# Editing a minibinder against an Mss4-like protein

The target is an Mss4-like protein from Pterula gracilis. Its binding site is made mostly of strands and loops, mixing hydrophobic side chains with charged and polar ones.

Target sequence: MTSESSETYRGFCHCKAVSWAVSGKPLRRVFCHCTLCQRLHGAPFVHAIQYPNSQFRWTHAGPHEDHIERFNIPEKPWKYRVRCKKCGVMVVGENTKIDVLGVFGGGMERDGDGNVKDWDKVKATDHIFYDTRLMDVHDGLPKWEGYPEQSKLLSST

The starting design is a 63-residue minibinder with two helices: QQEEEEEEEEKILIYIALRILQRLNALDDNEDGGGGGGESEATKKIRKEMKRKAMAILDALAQ

In silico complex, binder last:
Amino acid sequence: MTSESSETYRGFCHCKAVSWAVSGKPLRRVFCHCTLCQRLHGAPFVHAIQYPNSQFRWTHAGPHEDHIERFNIPEKPWKYRVRCKKCGVMVVGENTKIDVLGVFGGGMERDGDGNVKDWDKVKATDHIFYDTRLMDVHDGLPKWEGYPEQSKLLSST
Amino acid sequence: QQEEEEEEEEKILIYIALRILQRLNALDDNEDGGGGGGESEATKKIRKEMKRKAMAILDALAQ
């Protein structure tokens, strides 16, 4: 099977009942260490790749809403997390206030060796909300207090 | 009424910022594709600064 266009990146939940595609360049690619991401995902940080909604589509069979459930973040009701009804995997984070969503790198399709396809195009370039990290990460990427170039640079080692 | 006007202005600003970012990303792809015109370093710097400003607008409005 040929690689799809280098501009299209795909992912799915564990049971594959929910799947998606994004096209073109993302707005931002990050490892987010905020406490909300840590709690919602049960993880030390989340690889999030932000896209305008217009560059996103569901690729599982319709009706799409039959396969997913949404819940908003109580203190930020314009932010949603979307998960598969069947297996519970969180596949998308939506921000309806700015018409942007995030897909998660861990859910992206893999090659035969288990690596994310087109990794160089989707890998994180920055760490954000790094003050609440559960571990130091020494990957040479910039680590920011908040969003890149809008907050204090904490480290670049 | 004033709150409704401010909300409409925010929606417009968000829309414009997203359109700018998508256009600037498309220009980055042409740079990599290199069909015939070299782009100056000054132009690349301006494009990066425009992206930074557009992202900052979105981040501020997303709070």

All structures and outcomes here are computed rather than measured, with each edit's effect inferred from a model of the interface. Edits always name binder residues. Each variant is made from the running best, initially the starting design, and compared with it.

## Glu10→Asp + Asp29→Met + Gly33→Ala

Q: Does this variant leave the binder binding better or worse than the running best?

A: Better, by prediction, and it becomes the running best. In helix 1, Asp29 sits near the target's like-charged Glu7, whereas Met29 packs against target Glu7, Gly24 and Lys25. Relieving that repulsion may help, though the edit is not isolated. Positions 10 and 33 make no stable contact, and binder Leu61 loses its backbone hydrogen bond to target Lys97.

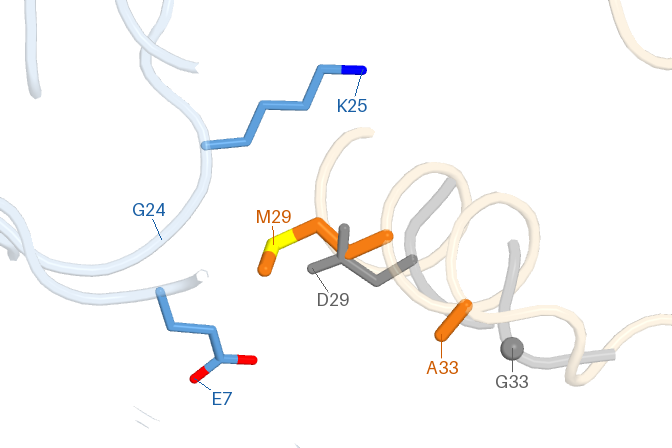
Asp29→Met and Gly33→Ala are shown with target Glu7, Gly24 and Lys25, with old side chains gray, new ones orange and target residues blue. Here and below, any dashes link polar atoms that lie close in one sampled model; some don't hold up in repeat predictions, and the text doesn't count them.

## Ile14→Met + Met29→Leu

Q: Do these edits favour or disfavour binding?

A: Neither, in the model, so the running best stays. In helix 1, Met14 keeps isoleucine's packing on target Ile98 and reaches Asp99, while Leu29 only grazes target Glu7. Either the changes offset each other, or shedding the charge at 29 matters more than methionine's packing.

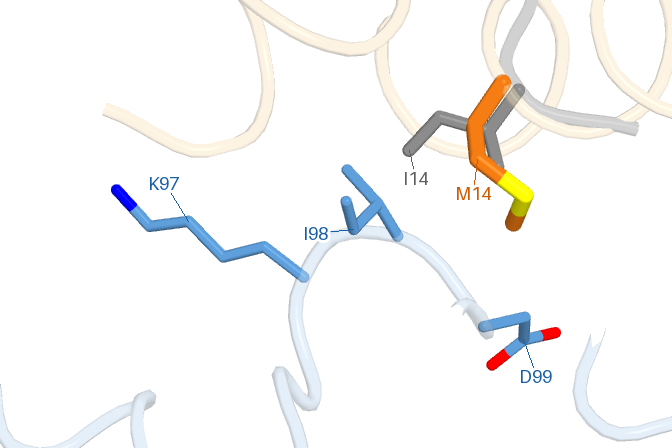
Ile14→Met is shown with target Lys97, Ile98 and Asp99.

## Leu18→Trp + Lys48→His + Asp59→Val

Q: Does this variant weaken binding?

A: Yes, predicted binding falls sharply, and the variant is dropped. No reliable pose emerges. Tryptophan may crowd the spot where helix 1's Leu18 meets target Pro52. In helix 2, Lys48 only brushes target Glu149, but valine cannot replace Asp59's salt bridge to target Arg28 or hydrogen bond to Gln150.

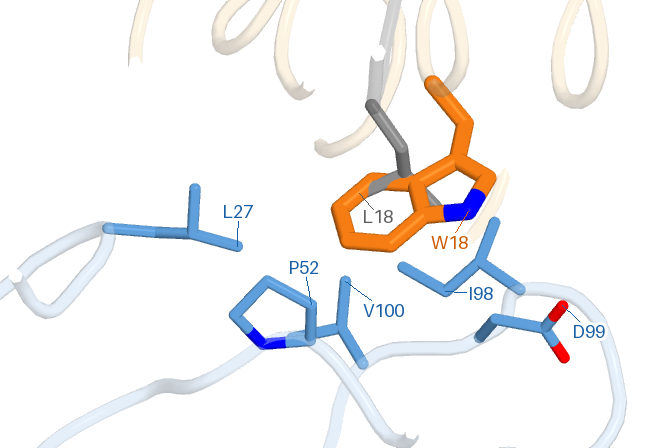
Leu18→Trp is shown with target Leu27, Pro52, Ile98, Asp99 and Val100.

## Ala17→Ser + Asn30→Ala

Q: Is binding better or worse with this pair?

A: Better in the model, making this the running best. Neither helix 1 position holds a steady target contact, before or after. Binder Leu58 now packs on target Ile98, but the contacts do not explain how the edits cause this.

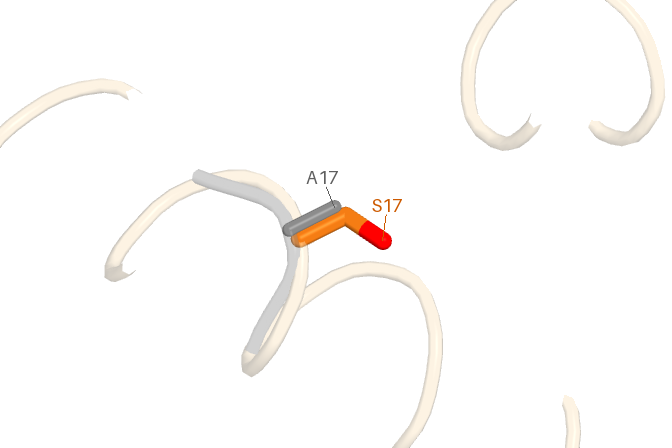
Ala17→Ser is shown, with no target residue near enough to draw.

## Asn25→Gln + Met55→Ile + Asp59→Asn

Q: Does this combination favour or disfavour binding?

A: It is predicted to disfavour binding strongly and is discarded. The model cannot place it confidently. Helix 1's Asn25 hydrogen-bonds to the backbone of target Lys25 and Pro26, and helix 2's Met55 packs on target Leu27. The replacements alter reach and shape, while Asn59 lacks the charge that pairs with target Arg28. Any could contribute.

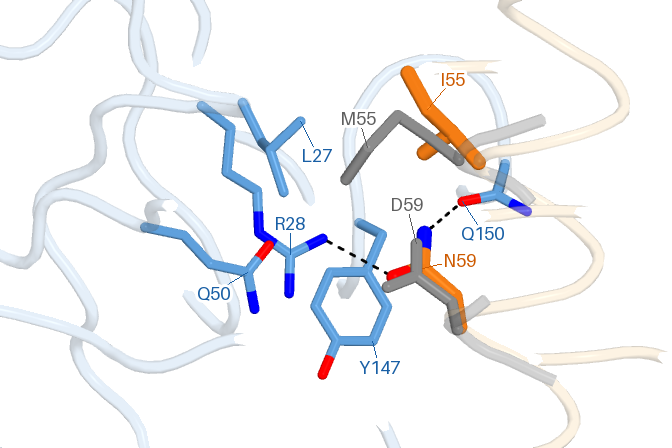
Asp59→Asn and Met55→Ile are shown with target Leu27, Arg28, Gln50, Tyr147 and Gln150.

## Ile14→Val + Gly34→Lys + Leu61→Ile

Q: Do these edits weaken binding?

A: No, they strengthen predicted binding and are carried into the running best. Val14 keeps the packing on target Ile98, and helix 2's Ile61 packs there too, where leucine hardly reached. Binder Ala62 gains a backbone hydrogen bond to target Asn95. A closer hydrophobic fit is one plausible cause. Position 34 makes no lasting contact, though lysine generally suits a helix better than glycine.

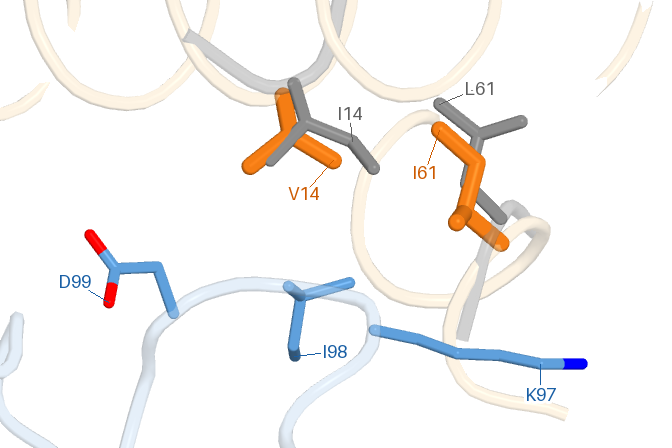
Ile14→Val and Leu61→Ile are shown with target Lys97, Ile98 and Asp99.

## Gln22→Lys + Asn25→Gln

Q: Does this pair bind better or worse than the running best?

A: Worse, as modelled, so it is not kept. Helix 1's Gln22 packs on target Pro52 and hydrogen-bonds to Ser54 and Gln55, but Lys22 holds none of these. Gln25 bonds to the backbone of target Pro26 but no longer Lys25. Binder Leu18 also loses target Pro52, and binder Asp28 its salt bridge to target Lys25, suggesting a loosened helix 1.

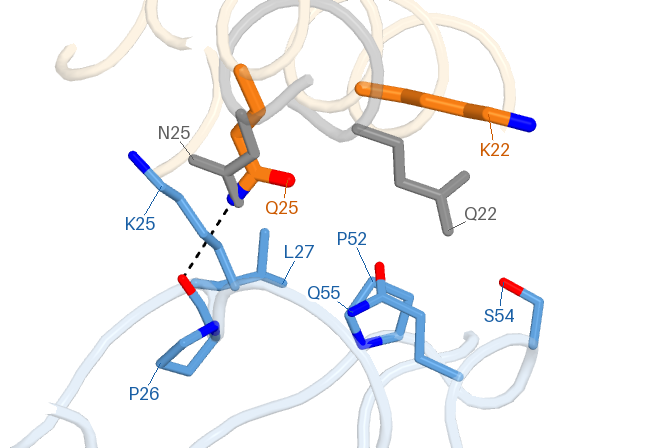
Asn25→Gln and Gln22→Lys are shown with target Lys25, Pro26, Leu27, Pro52, Ser54 and Gln55.

## Asp28→Glu + Lys45→Ala + Lys53→Val

Q: Does this variant favour or disfavour binding?

A: Neither; predicted binding is about equal, and the running best stands. Helix 1's Glu28 keeps the salt bridge to target Lys25, though aspartate's packing and binder Asn25's hydrogen bond to that lysine's backbone go. Helix 2 positions 45 and 53 have no stable target contact either way.

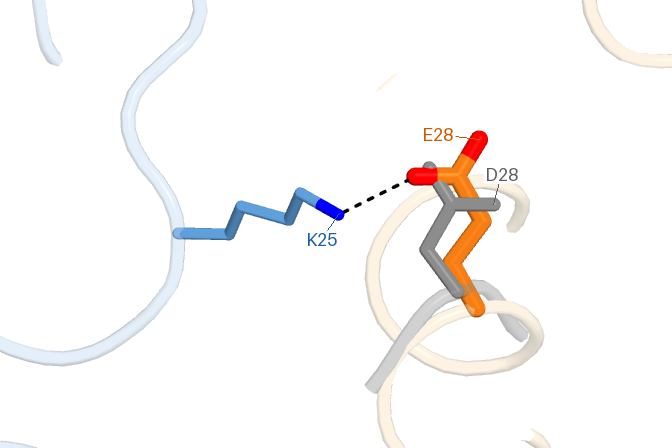
Asp28→Glu is shown with target Lys25.

## Val14→Asp + Asn25→Asp + Ile61→Trp

Q: Does this combination weaken binding?

A: Yes, greatly in the prediction, and it is set aside without a dependable pose. Val14 and Ile61 both pack on target Ile98, which a charge or a bulky ring may suit poorly. Aspartate at 25 also lacks asparagine's hydrogen-bond donor.

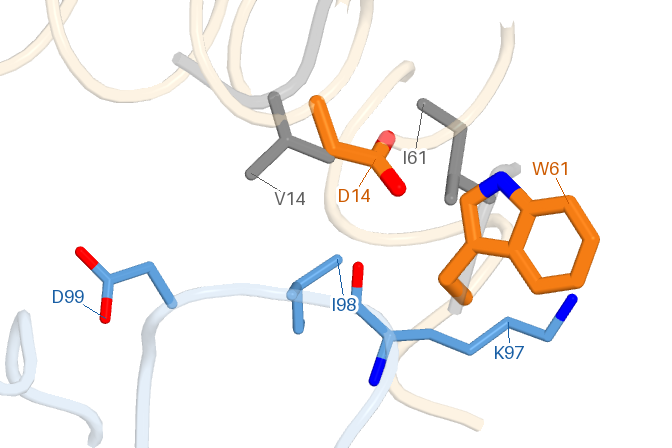
Ile61→Trp and Val14→Asp are shown with target Lys97, Ile98 and Asp99.

## Leu21→Phe + Asn25→Ile + Met29→Phe

Q: Do these edits leave binding better or worse?

A: Far worse, by prediction, so they are dropped. The pose is uncertain. Along helix 1, rigid rings may fit badly where Leu21 meets target Leu27 and Met29 meets target Glu7, Gly24 and Lys25. Isoleucine's side chain cannot make Asn25's hydrogen bonds.

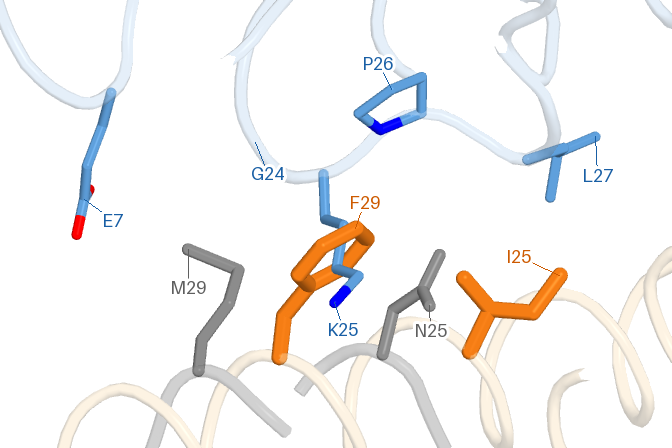
Met29→Phe and Asn25→Ile are laid onto the earlier design's pose, with target Glu7, Gly24, Lys25, Pro26 and Leu27.

## Leu18→Val + Asn25→Lys

Q: Does this pair favour or disfavour binding?

A: It strongly disfavours modelled binding and is not adopted. Val18 keeps target Pro52 but loses leucine's contact with Asp99. Binder Lys25 packs on target Lys25, Pro26 and Leu27, yet hydrogen-bonds only to Pro26's backbone, and binder Asp28 loses its salt bridge. Extra packing may not compensate for putting a positive charge beside the target's lysine.

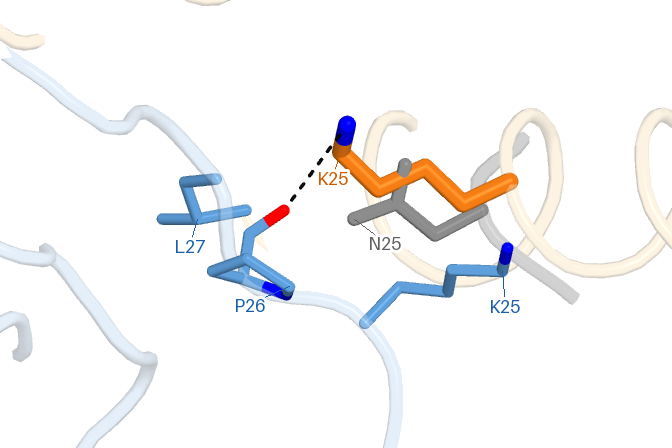
Asn25→Lys is shown with target Lys25, Pro26 and Leu27.

## Leu21→Ala + Gln22→Tyr + Asp59→Met

Q: Does this variant weaken binding?

A: Yes, the predicted loss is large, and the running best stays. No trustworthy pose forms. Alanine probably cannot reach target Leu27 as Leu21 does, tyrosine adds bulk near target Pro52, and methionine cannot salt-bridge to target Arg28.

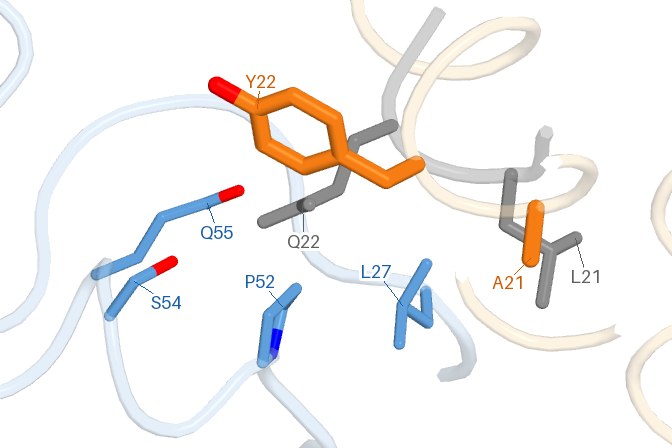
Gln22→Tyr and Leu21→Ala are shown with target Leu27, Pro52, Ser54 and Gln55.

## Asn25→Asp + Asp28→Ser + Arg52→Gln

Q: Is binding better or worse with these edits?

A: Much worse in the model, so they are discarded. Asp25 still packs on target Lys25 but loses the backbone hydrogen bonds, probably because it cannot donate them. Ser28 trades the salt bridge to that lysine for a hydrogen bond, and binder Gln22 loses target Pro52 and Gln55. Helix 2's Gln52 keeps arginine's packing on target Glu149 and adds a bond to its backbone, without rescuing the variant.

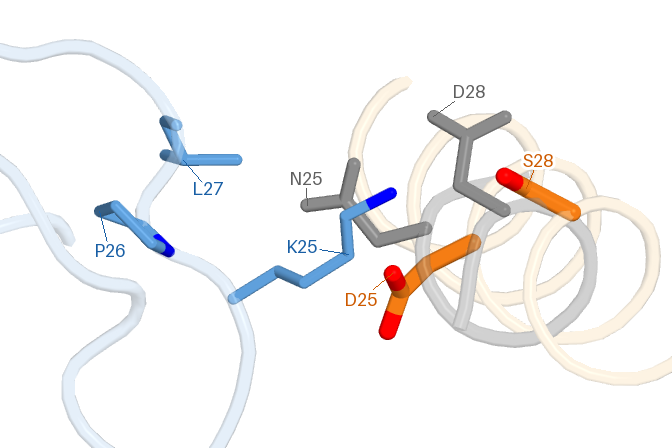
Asn25→Asp and Asp28→Ser are shown with target Lys25, Pro26 and Leu27.

## Gln22→Leu + Ala56→Tyr + Asp59→Val

Q: Does this combination favour or disfavour binding?

A: It heavily disfavours predicted binding and is not kept. Leu22 keeps target Pro52 without glutamine's hydrogen bonds, and Tyr56 packs on target Gln150 as alanine does. Val59 retains target Tyr147 but loses the polar links to Arg28 and Gln150. Binder Met55 and Leu58 also lose their packing, so helix 2 may shift, despite a salt bridge to target Glu149 passing from binder Lys48 to Arg52.

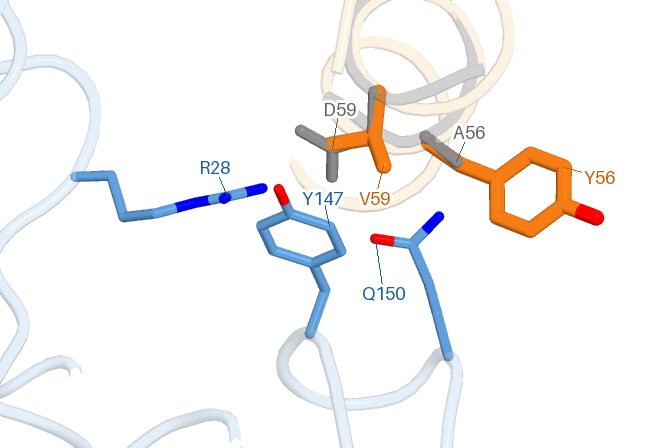
Asp59→Val and Ala56→Tyr are shown with target Arg28, Tyr147 and Gln150.

## Asp32→Glu + Glu39→Leu

Q: Does this pair weaken binding?

A: No, predicted binding looks unaffected, and the running best remains. Helix 1's Glu32 forms a salt bridge to target Lys25 that the shorter aspartate lacks. It may add little because binder Asp28 already pairs with that lysine. Loop position 39 has no steady contact in either form.

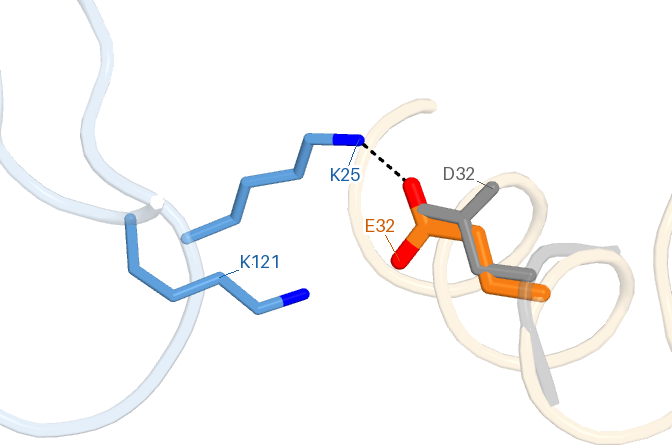
Asp32→Glu is shown with target Lys25 and Lys121.

## Met29→Pro + Leu58→Tyr + Gln63→His

Q: Does this variant bind better or worse than the running best?

A: Far worse, as computed, and it is dropped with its pose unresolved. Proline may distort helix 1 where Met29 packs, and tyrosine may crowd Leu58's place against target Ile98. The terminal Gln63 only skims target Trp78 and Lys97, so its replacement seems a less likely cause.

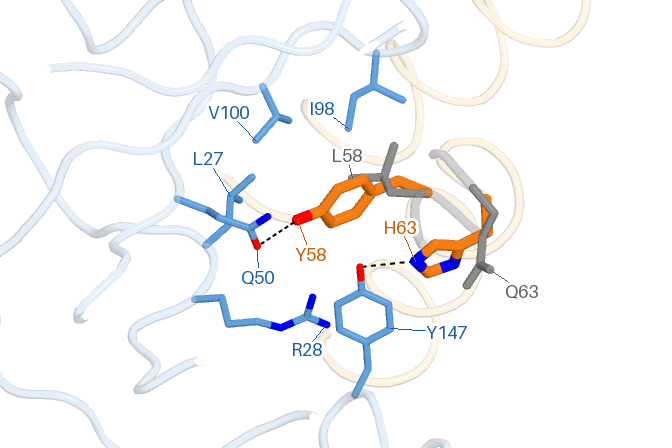
Leu58→Tyr and Gln63→His are shown with target Leu27, Arg28, Gln50, Ile98, Val100 and Tyr147.

## Glu8→Arg + Asp28→Glu

Q: Do these edits favour or disfavour binding?

A: Neither, by prediction, so the running best is unchanged. Glu28 preserves both packing and salt bridge with target Lys25, and position 8 in helix 1 makes no stable contact. Binder Lys51 no longer lies near the like-charged target Lys25, with no evident benefit.

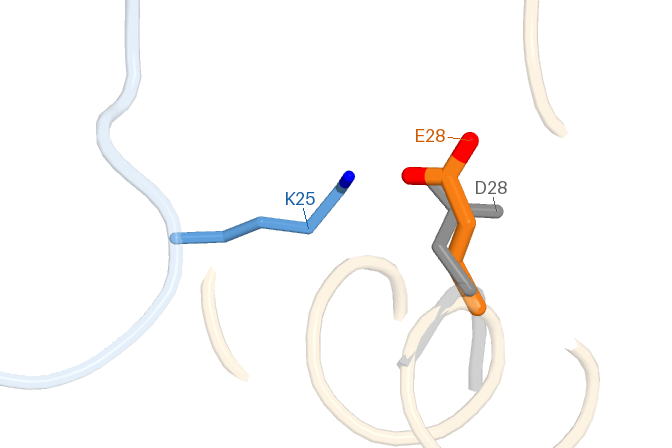
Asp28→Glu is shown with target Lys25.

## Arg52→Glu + Asp59→Leu + Ile61→Thr

Q: Does this combination weaken binding?

A: Yes, modelled binding drops steeply, and the variant is rejected. It has no settled pose. Along helix 2, glutamate replaces the arginine packed on target Glu149, inviting repulsion. Leucine removes the acid facing target Arg28, and threonine offers target Ile98 less hydrophobic surface.

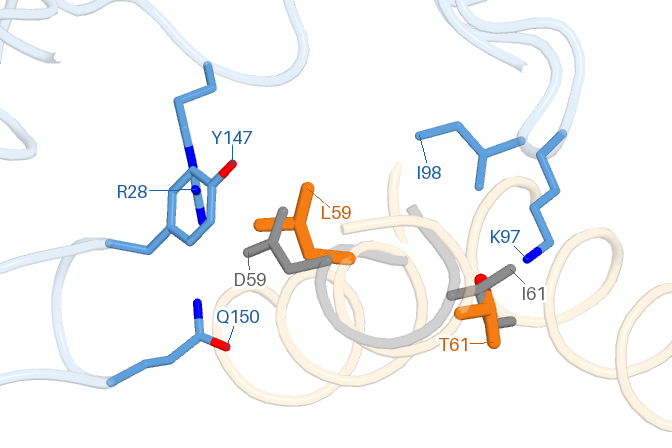
Asp59→Leu and Ile61→Thr are shown with target Arg28, Lys97, Ile98, Tyr147 and Gln150.

## Gln22→Met + Asp28→Glu

Q: Does this pair leave binding better or worse?

A: Neither; predicted binding is about equal, and the running best holds. Met22 keeps target Pro52 but gives up the hydrogen bonds to Ser54 and Gln55, suggesting these are dispensable. Glu28 keeps the salt bridge to target Lys25, and binder Leu18 gains packing on target Val100.

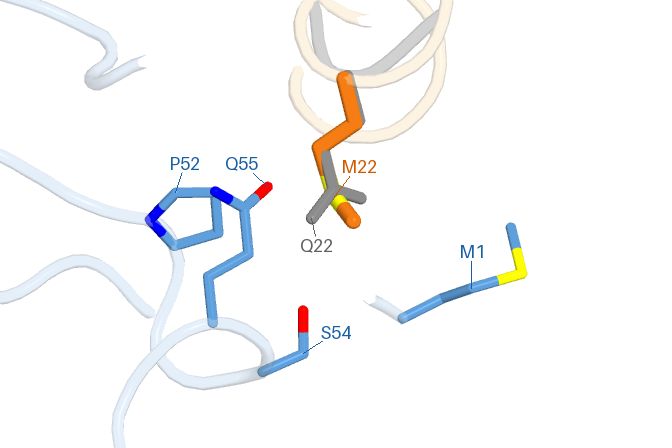
Gln22→Met is shown with target Met1, Pro52, Ser54 and Gln55.

## What this target wants from a binder

The best design carries Glu10→Asp + Ile14→Val + Ala17→Ser + Asp29→Met + Asn30→Ala + Gly33→Ala + Gly34→Lys + Leu61→Ile. It has a confidently modelled interface and is predicted to bind far better than the start.

Final sequence: QQEEEEEEEDKILVYISLRILQRLNALDMAEDAKGGGGESEATKKIRKEMKRKAMAILDAIAQ

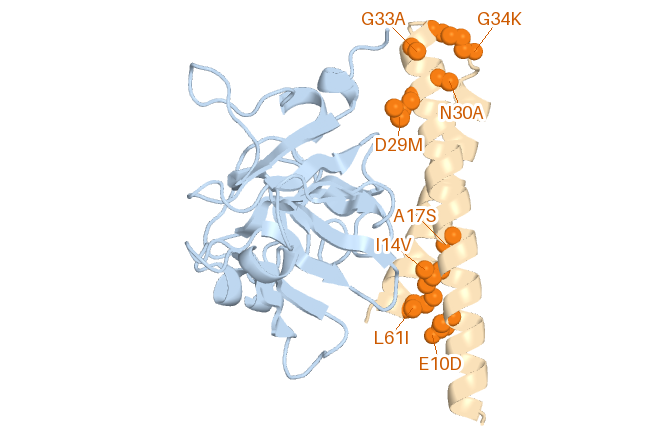
The whole final complex shows the target in pale blue, the binder in pale orange and side chains that differ from the start as orange spheres.

The predictions favour aliphatic packing: binder Val14, Leu58, Ile61 and Ala62 around target Ile98, binder Leu18 on target Pro52, and binder Leu21 and Met55 on target Leu27. Position 22 also packs on target Pro52, accepting glutamine or methionine. Position 29, near target Glu7, appears to suit an uncharged methionine or leucine.

They also favour binder Asn25 against the backbone of target Lys25 and Pro26, either acid at 28 for target Lys25, and binder Asp59 for target Arg28 and Gln150. Binder Lys48 and Arg52 complement target Glu149. Every variant replacing Asn25 or Asp59 fares worse, though always alongside other edits.

With the same caution, the predictions argue against aromatic rings at the aliphatic positions, proline at 29, charge against target Ile98, and like charges beside target Glu7, Lys25 or Glu149.